How does a small protein hold on to a surface that is oily in some places and charged in others? The site considered here, on a HicB family antitoxin from a Bacteroidales bacterium, mixes nonpolar side chains and exposed backbone with acidic residues on a helix and a strand. A 74-residue minibinder has to suit all of these at once.

The target sequence: MKKKVTAVIETGPDHRYSIYSCDECLPYGVIGTGDTIPEAKEDFMCAYEEVKASIVESGEPFIDAEFVFRYDIPSFLQEFAYAFTLSGLERITGINQKQLGHYVSGYRKPSAKTIRRMEEGIHKFCEHLSEIHFVGV

The starting binder: MRKVVKARIRFFDKNGDELLDLSFYSPEEDVEKIAEKLKKLVEDYYKEQGIDLGSKSKRAFKFGNELVVEFYFN

Predicted complex (target, then binder):
Amino acid sequence: MKKKVTAVIETGPDHRYSIYSCDECLPYGVIGTGDTIPEAKEDFMCAYEEVKASIVESGEPFIDAEFVFRYDIPSFLQEFAYAFTLSGLERITGINQKQLGHYVSGYRKPSAKTIRRMEEGIHKFCEHLSEIHFVGV
Amino acid sequence: MRKVVKARIRFFDKNGDELLDLSFYSPEEDVEKIAEKLKKLVEDYYKEQGIDLGSKSKRAFKFGNELVVEFYFN
Repeated sequence: MKKKVTAVIETGPDHRYSIYSCDECLPYGVIGTGDTIPEAKEDFMCAYEEVKASIVESGEPFIDAEFVFRYDIPSFLQEFAYAFTLSGLERITGINQKQLGHYVSGYRKPSAKTIRRMEEGIHKFCEHLSEIHFVGV
Repeated sequence: MRKVVKARIRFFDKNGDELLDLSFYSPEEDVEKIAEKLKKLVEDYYKEQGIDLGSKSKRAFKFGNELVVEFYFN
């Protein structure tokens, strides 16, 4: 039986990605790192399997996790900086670009309402992109 | 290959009363970072209850085969 567990994607001090999972209801914690999100996820899953193997070898019960990977705002902005400017994200989400900059720097933590607004704006933008058709095909 | 250890994380309030006592497995090198993340979860839980746990101190030590991390809220 697998427990759904959030794995948080964040940036480290050298702009490398760090993915961590810890839950007060689970008997383990896991961290992975990498230069890219795929690398960090791979390292994270490797760490998870090593912790699992160690607990199983000790003869203790293991609670399987099904990870849901979630970005913090700075890691999202870093990963997608090639496609989005802060002014572009303001147009997409309605969130002021100075506020977005404060979230990146860590000067301010976004409210849950602000996080939902950002996510909704991005999702609506993605729906818009998926409807694009070009002439000539 | 990571060296996986069992850690014990304890949280105490300003009066020295134990708020929480957790045990978990993780690679030894990650124990304190994971402990800080768990501390954040505890802080957020009490903040949602209207309780600001305030500043804190930390100590870490080995006790038998366990690595123990204790947080003291003020």

Every structure and binding outcome here is a prediction, with no measured affinity behind it. Each candidate makes one substitution in the baseline, the best design so far.

## Tryptophan at 30

Assume D30W is introduced. Is binding predicted to drop? Yes, sharply. D30 sits in the binder's first helix, against target I31. With tryptophan there, no reliable complex emerges. The big ring may not fit, or the aspartate itself may matter.

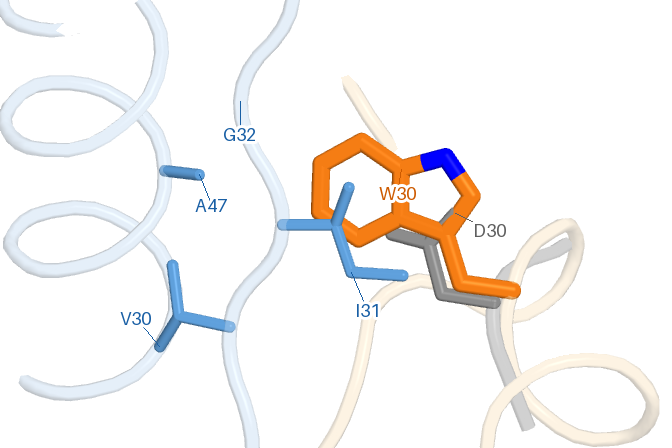
D30W near target V30, I31 and A47, with the old side chain gray, the new one orange and target residues blue. These views use one predicted model apiece and draw its polar contacts as dashes; only those that persist from model to model count as bonds in the text.

## Threonine at 4

Where does V4T land relative to the baseline? Far below it in predicted binding. On the binder's first strand, V4 touches target V51 and S54. Threonine is similar in shape but trades a methyl for a hydroxyl, and it keeps only S54. Binder R2 also loses its backbone hydrogen bond to target E50, and small gains elsewhere do not compensate. Target V51 seems to need a nonpolar partner.

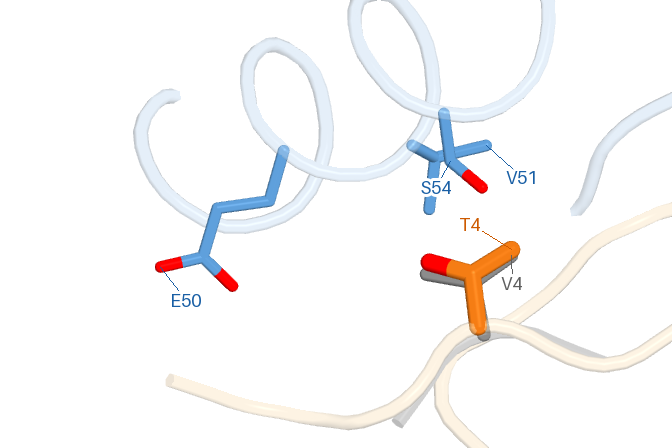
V4T beside target E50, V51 and S54.

## Lysine at 2

Does R2K retain, exceed or fall short of the baseline's predicted binding? It falls far short. From the binder's opening loop, R2 forms salt bridges to target D43 and E50. Lysine keeps the charge, yet yields no trustworthy pose. Arginine's broad guanidinium group can probably span the two acids in a way that a single amine cannot.

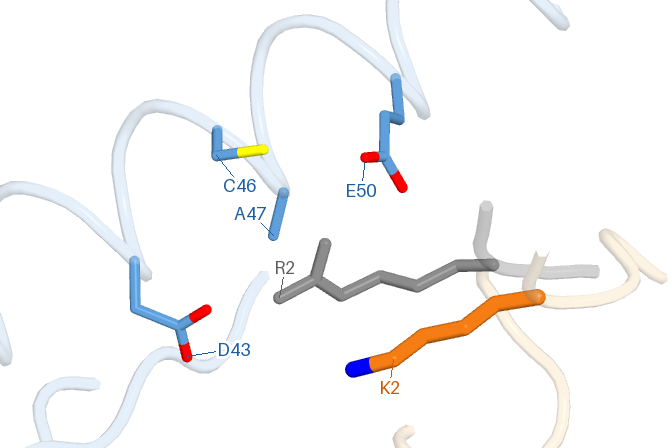
R2K laid onto the baseline pose, near target D43, A47 and E50.

## Isoleucine at 69

Is V69I an upgrade? No, it is predicted to be a major downgrade. V69 lies on the binder's fourth strand and has no steady contact with the target, yet one extra methylene leaves the complex uncertain. The contacts do not explain this, though a disturbance of the binder's own fold is possible.

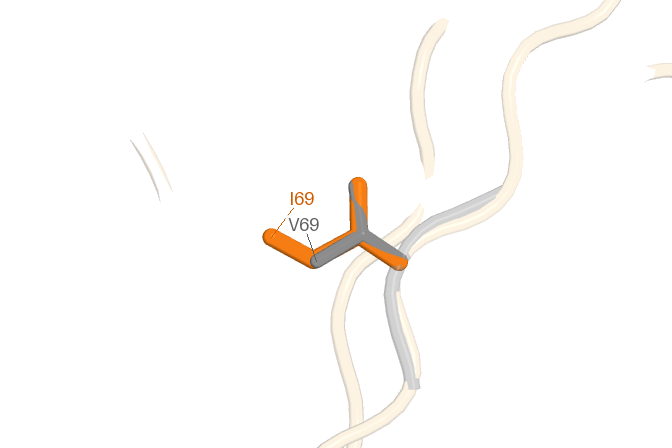
V69I laid onto the baseline pose, with no target residue close enough to draw.

## Glutamate at 37

Is K37E likely to strengthen binding? No, it is predicted to weaken it greatly. K37, in the binder's first helix, forms a salt bridge with target E10 and rests against Y20 and C22. The variant finds no dependable pose, plausibly because an acid now faces an acid.

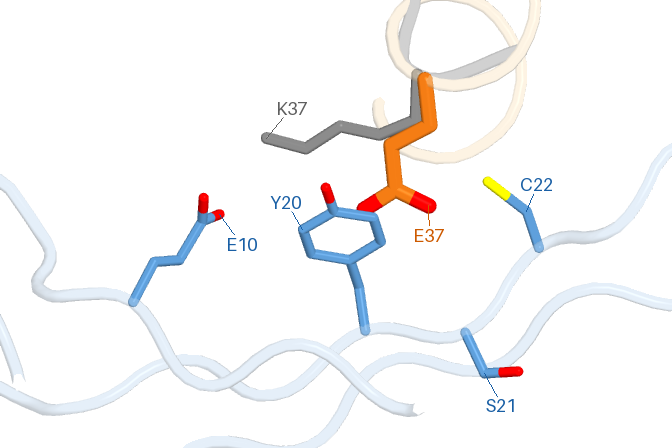
K37E laid onto the baseline pose, near target E10, Y20 and C22.

## Methionine at 34

Suppose I34M is made. Is binding predicted to drop? No, it is predicted to rise. In the binder's first helix, I34 touches target G29 and I31. Methionine keeps both and extends to Y20, C22 and V30, so its longer, flexible chain appears to fill this patch better.

The neighbors adjust too. Binder F24 shifts from target P27 to C22, binder K37 takes over from K33 in hydrogen bonding to target S18, and binder D44 gains a salt bridge with target K109. I34M joins the baseline.

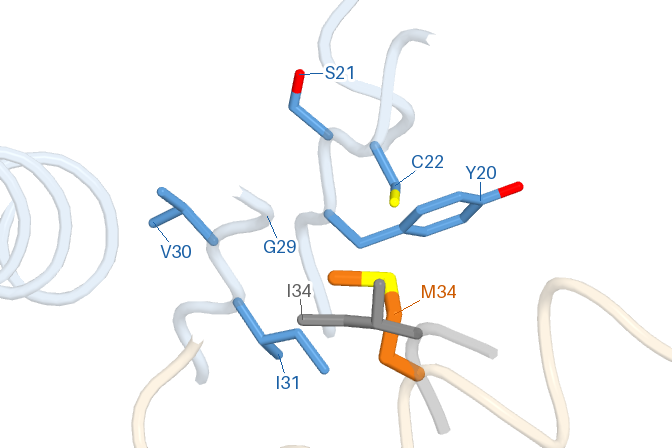
I34M among target Y20, C22, G29, V30 and I31.

## Alanine at 30

Where does D30A land against this new baseline? Far below it, by prediction. Alanine still touches target I31, as aspartate does, but the neighboring contacts that came with M34 are undone: binder F24 to target C22, K37 to S18, and D44 to K109. New polar contacts from binder K33 do not make up for them. With both a larger and a smaller residue faring badly, aspartate may help position this helix, though its own contact does not show how.

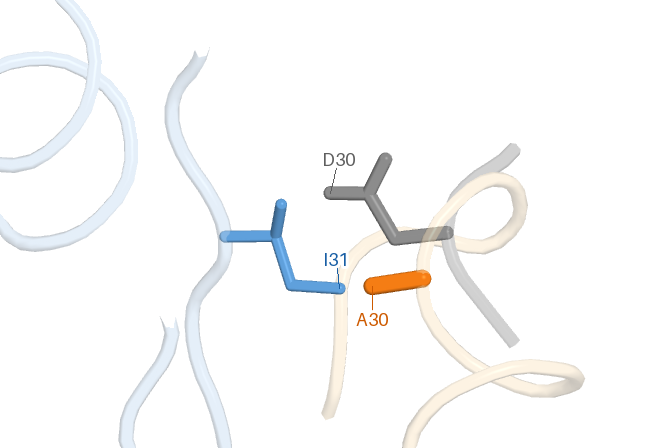
D30A next to target I31.

## Lysine at 4

Does V4K keep, exceed or fall short of the baseline's binding? It is predicted to fall far short. Valine's contact with target V51 and S54 gives way to an unresolved pose. A long, charged side chain likely suits this spot poorly, consistent with the preference for a nonpolar group that threonine suggests.

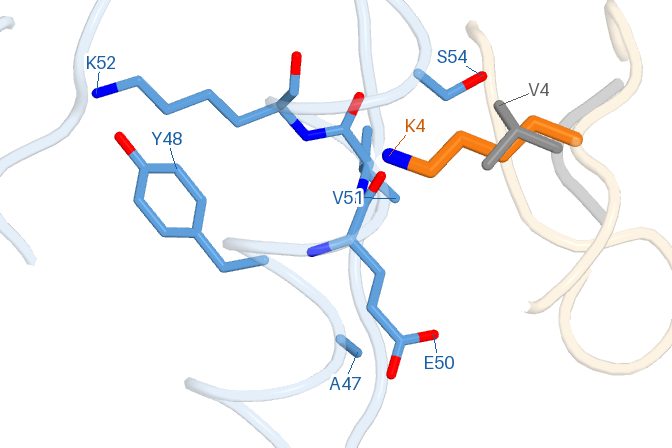
V4K laid onto the baseline pose, near target E50, V51 and S54.

## Arginine at 25

Is Y25R an upgrade? No, the prediction is a steep downgrade. On the binder's second strand, Y25 makes backbone hydrogen bonds with target P27 and G29 while its ring lies against Y28 and I55. Arginine could in principle make the same backbone bonds, but no convincing complex forms. The ring may be what holds this strand in place.

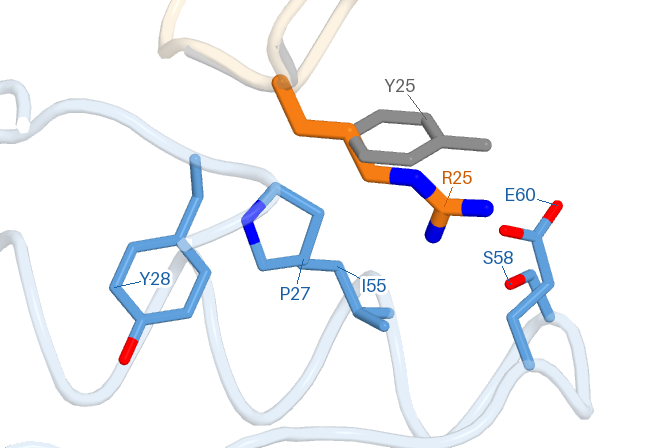
Y25R laid onto the baseline pose, near target P27, Y28, I55 and E60.

## Serine at 27

Is the binder substitution P27S likely to strengthen binding? No, it is predicted to weaken it. The proline, also on the second strand, leans against target V51, which serine only grazes. A small polar side chain probably leaves too much of that oily surface uncovered.

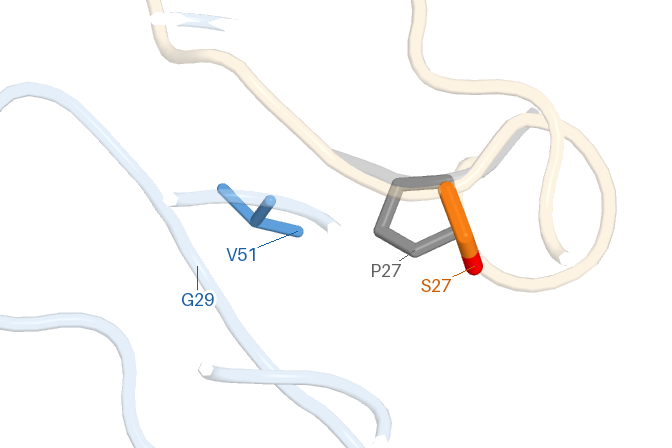
Binder P27S near target G29 and V51.

## Leucine at 37

Assume K37L is introduced. Is binding predicted to drop? Yes, by a wide margin. Leucine preserves the contact with target Y20 but cannot make lysine's salt bridge to E10 or its hydrogen bond to S18. Binder F24 also loses target C22, and binder D44 its bridge to K109. Read alongside K37E, this suggests that the positive tip matters, and that avoiding repulsion is not enough.

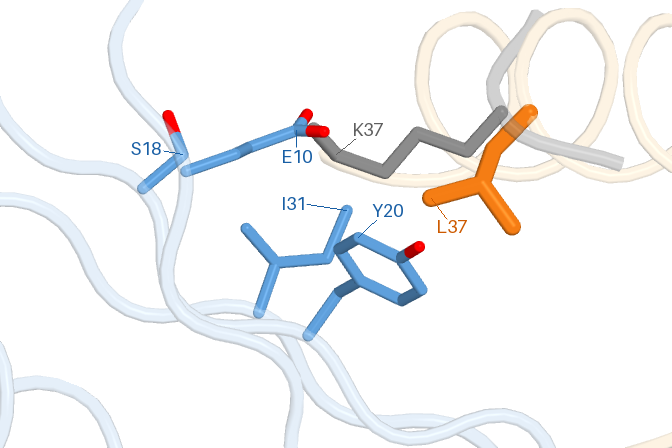
K37L near target E10, S18 and Y20.

## Isoleucine at 27

Where does the binder's P27I variant land relative to the baseline? Above it in predicted binding. Proline touches target V51, whereas isoleucine settles against A47 on the same helix. Binder R2 gives up its own contact with A47 and its backbone hydrogen bond to target E50, but keeps its salt bridges. Isoleucine is well suited to strands and, unlike serine, offers a sizable nonpolar surface, which may explain the gain. P27I is carried forward alongside I34M.

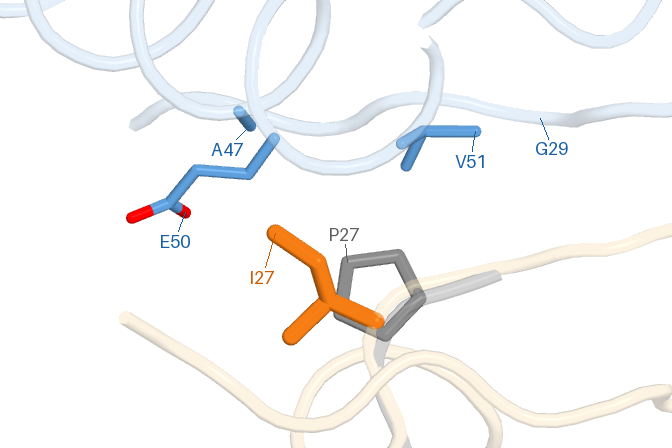
Binder P27I near target A47, E50 and V51.

## Serine at 34

Does M34S match, exceed or fall short of the updated baseline? It falls short in predicted binding. Methionine spreads across target Y20, C22, G29, V30 and I31, while serine just brushes I31. Binder F24 loses target C22, and binder K37 loses S18. As with isoleucine versus methionine, nonpolar reach seems to count here.

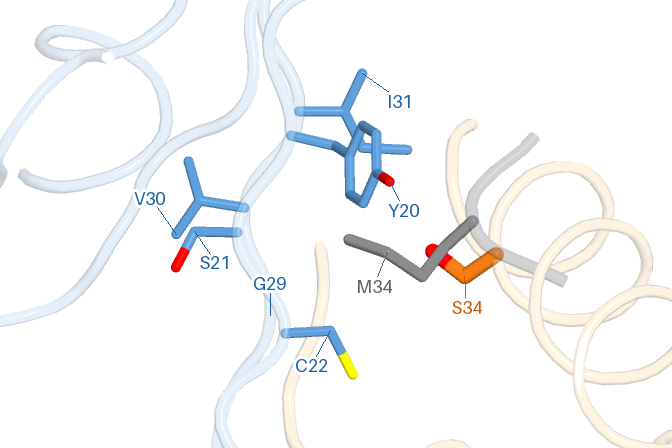
M34S beside target Y20, C22, G29, V30 and I31.

## Leucine at 1

Is M1L an upgrade? No, it is more of a sidegrade, with predicted binding about level. Both residues lie against target E50 from the binder's N-terminus, and binder R2 regains its backbone hydrogen bond to E50 without clear benefit. This end of the chain appears to accept either nonpolar residue. The baseline keeps M1.

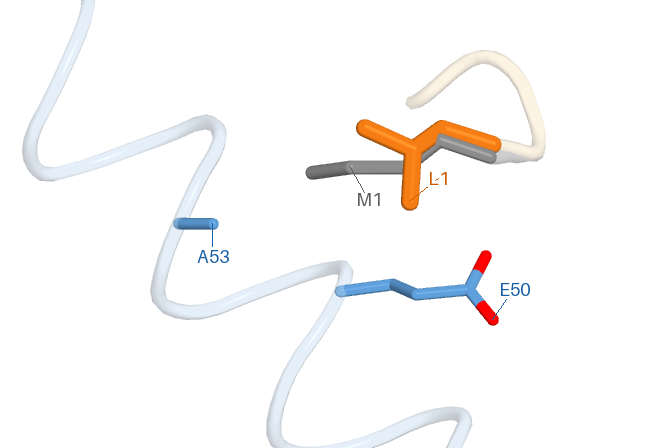
M1L near target E50 and A53.

## Asparagine at 2

Is R2N likely to strengthen binding? No, a large loss is predicted. Asparagine is short and neutral, so it cannot reproduce arginine's salt bridges to target D43 and E50, and the binder has no well-defined placement.

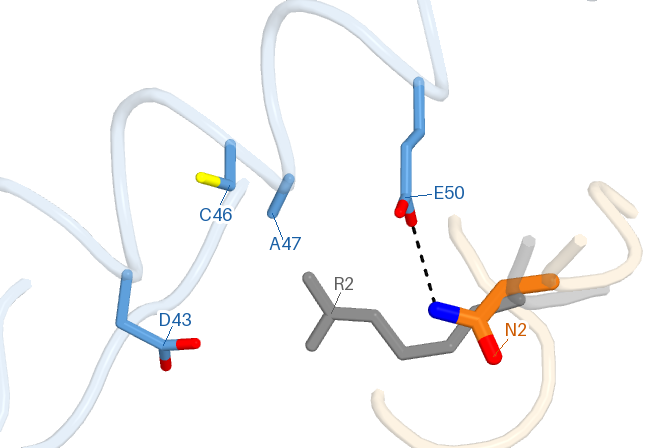
R2N laid onto the baseline pose, near target D43, A47 and E50.

## Glutamine at 2

Suppose R2Q is made. Is binding predicted to drop? Yes, heavily. Glutamine reaches farther than asparagine but brings no charge to target D43 and E50, and the pose is again unreliable. Together with lysine, these results suggest that the position needs both arginine's charge and its shape.

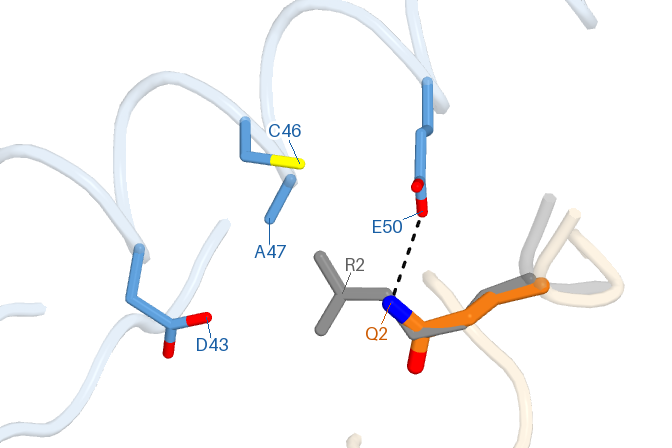
R2Q laid onto the baseline pose, near target D43, A47 and E50.

## What this target wants

The best design is I34M+P27I. It has a confidently modelled interface and is predicted to bind far better than the starting binder.

Its sequence: MRKVVKARIRFFDKNGDELLDLSFYSIEEDVEKMAEKLKKLVEDYYKEQGIDLGSKSKRAFKFGNELVVEFYFN

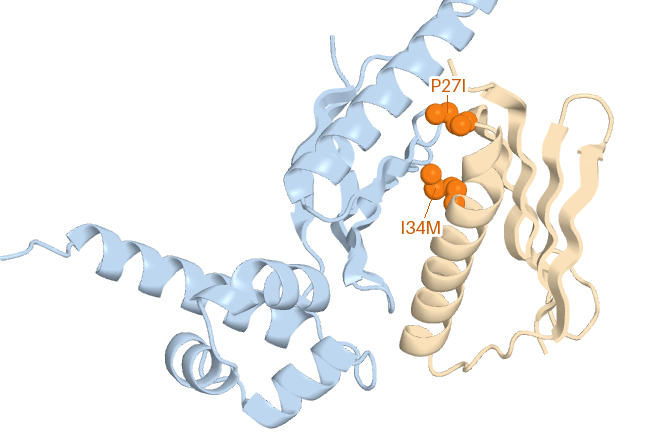
The final complex, with the target pale blue, the binder pale orange, and the substituted side chains M34 and I27 as orange spheres.

The predictions favor two positive anchors on the binder: arginine at 2 for target D43 and E50, and lysine at 37 for target E10 and S18. Between them, they favor well-fitted nonpolar contacts. A long, flexible methionine at 34 covers the target patch from Y20 to I31, while isoleucine at 27 and valine at 4 meet the target helix at A47 and V51. Tyrosine at 25 supplies a ring against target Y28 and I55 as its backbone pairs with the target's.

They disfavor replacing either anchor, even with lysine at 2, and putting polar or charged side chains at 4, serine at 27 or 34, or arginine at 25. Binder D30 and V69 are also best kept, although their contacts do not reveal why.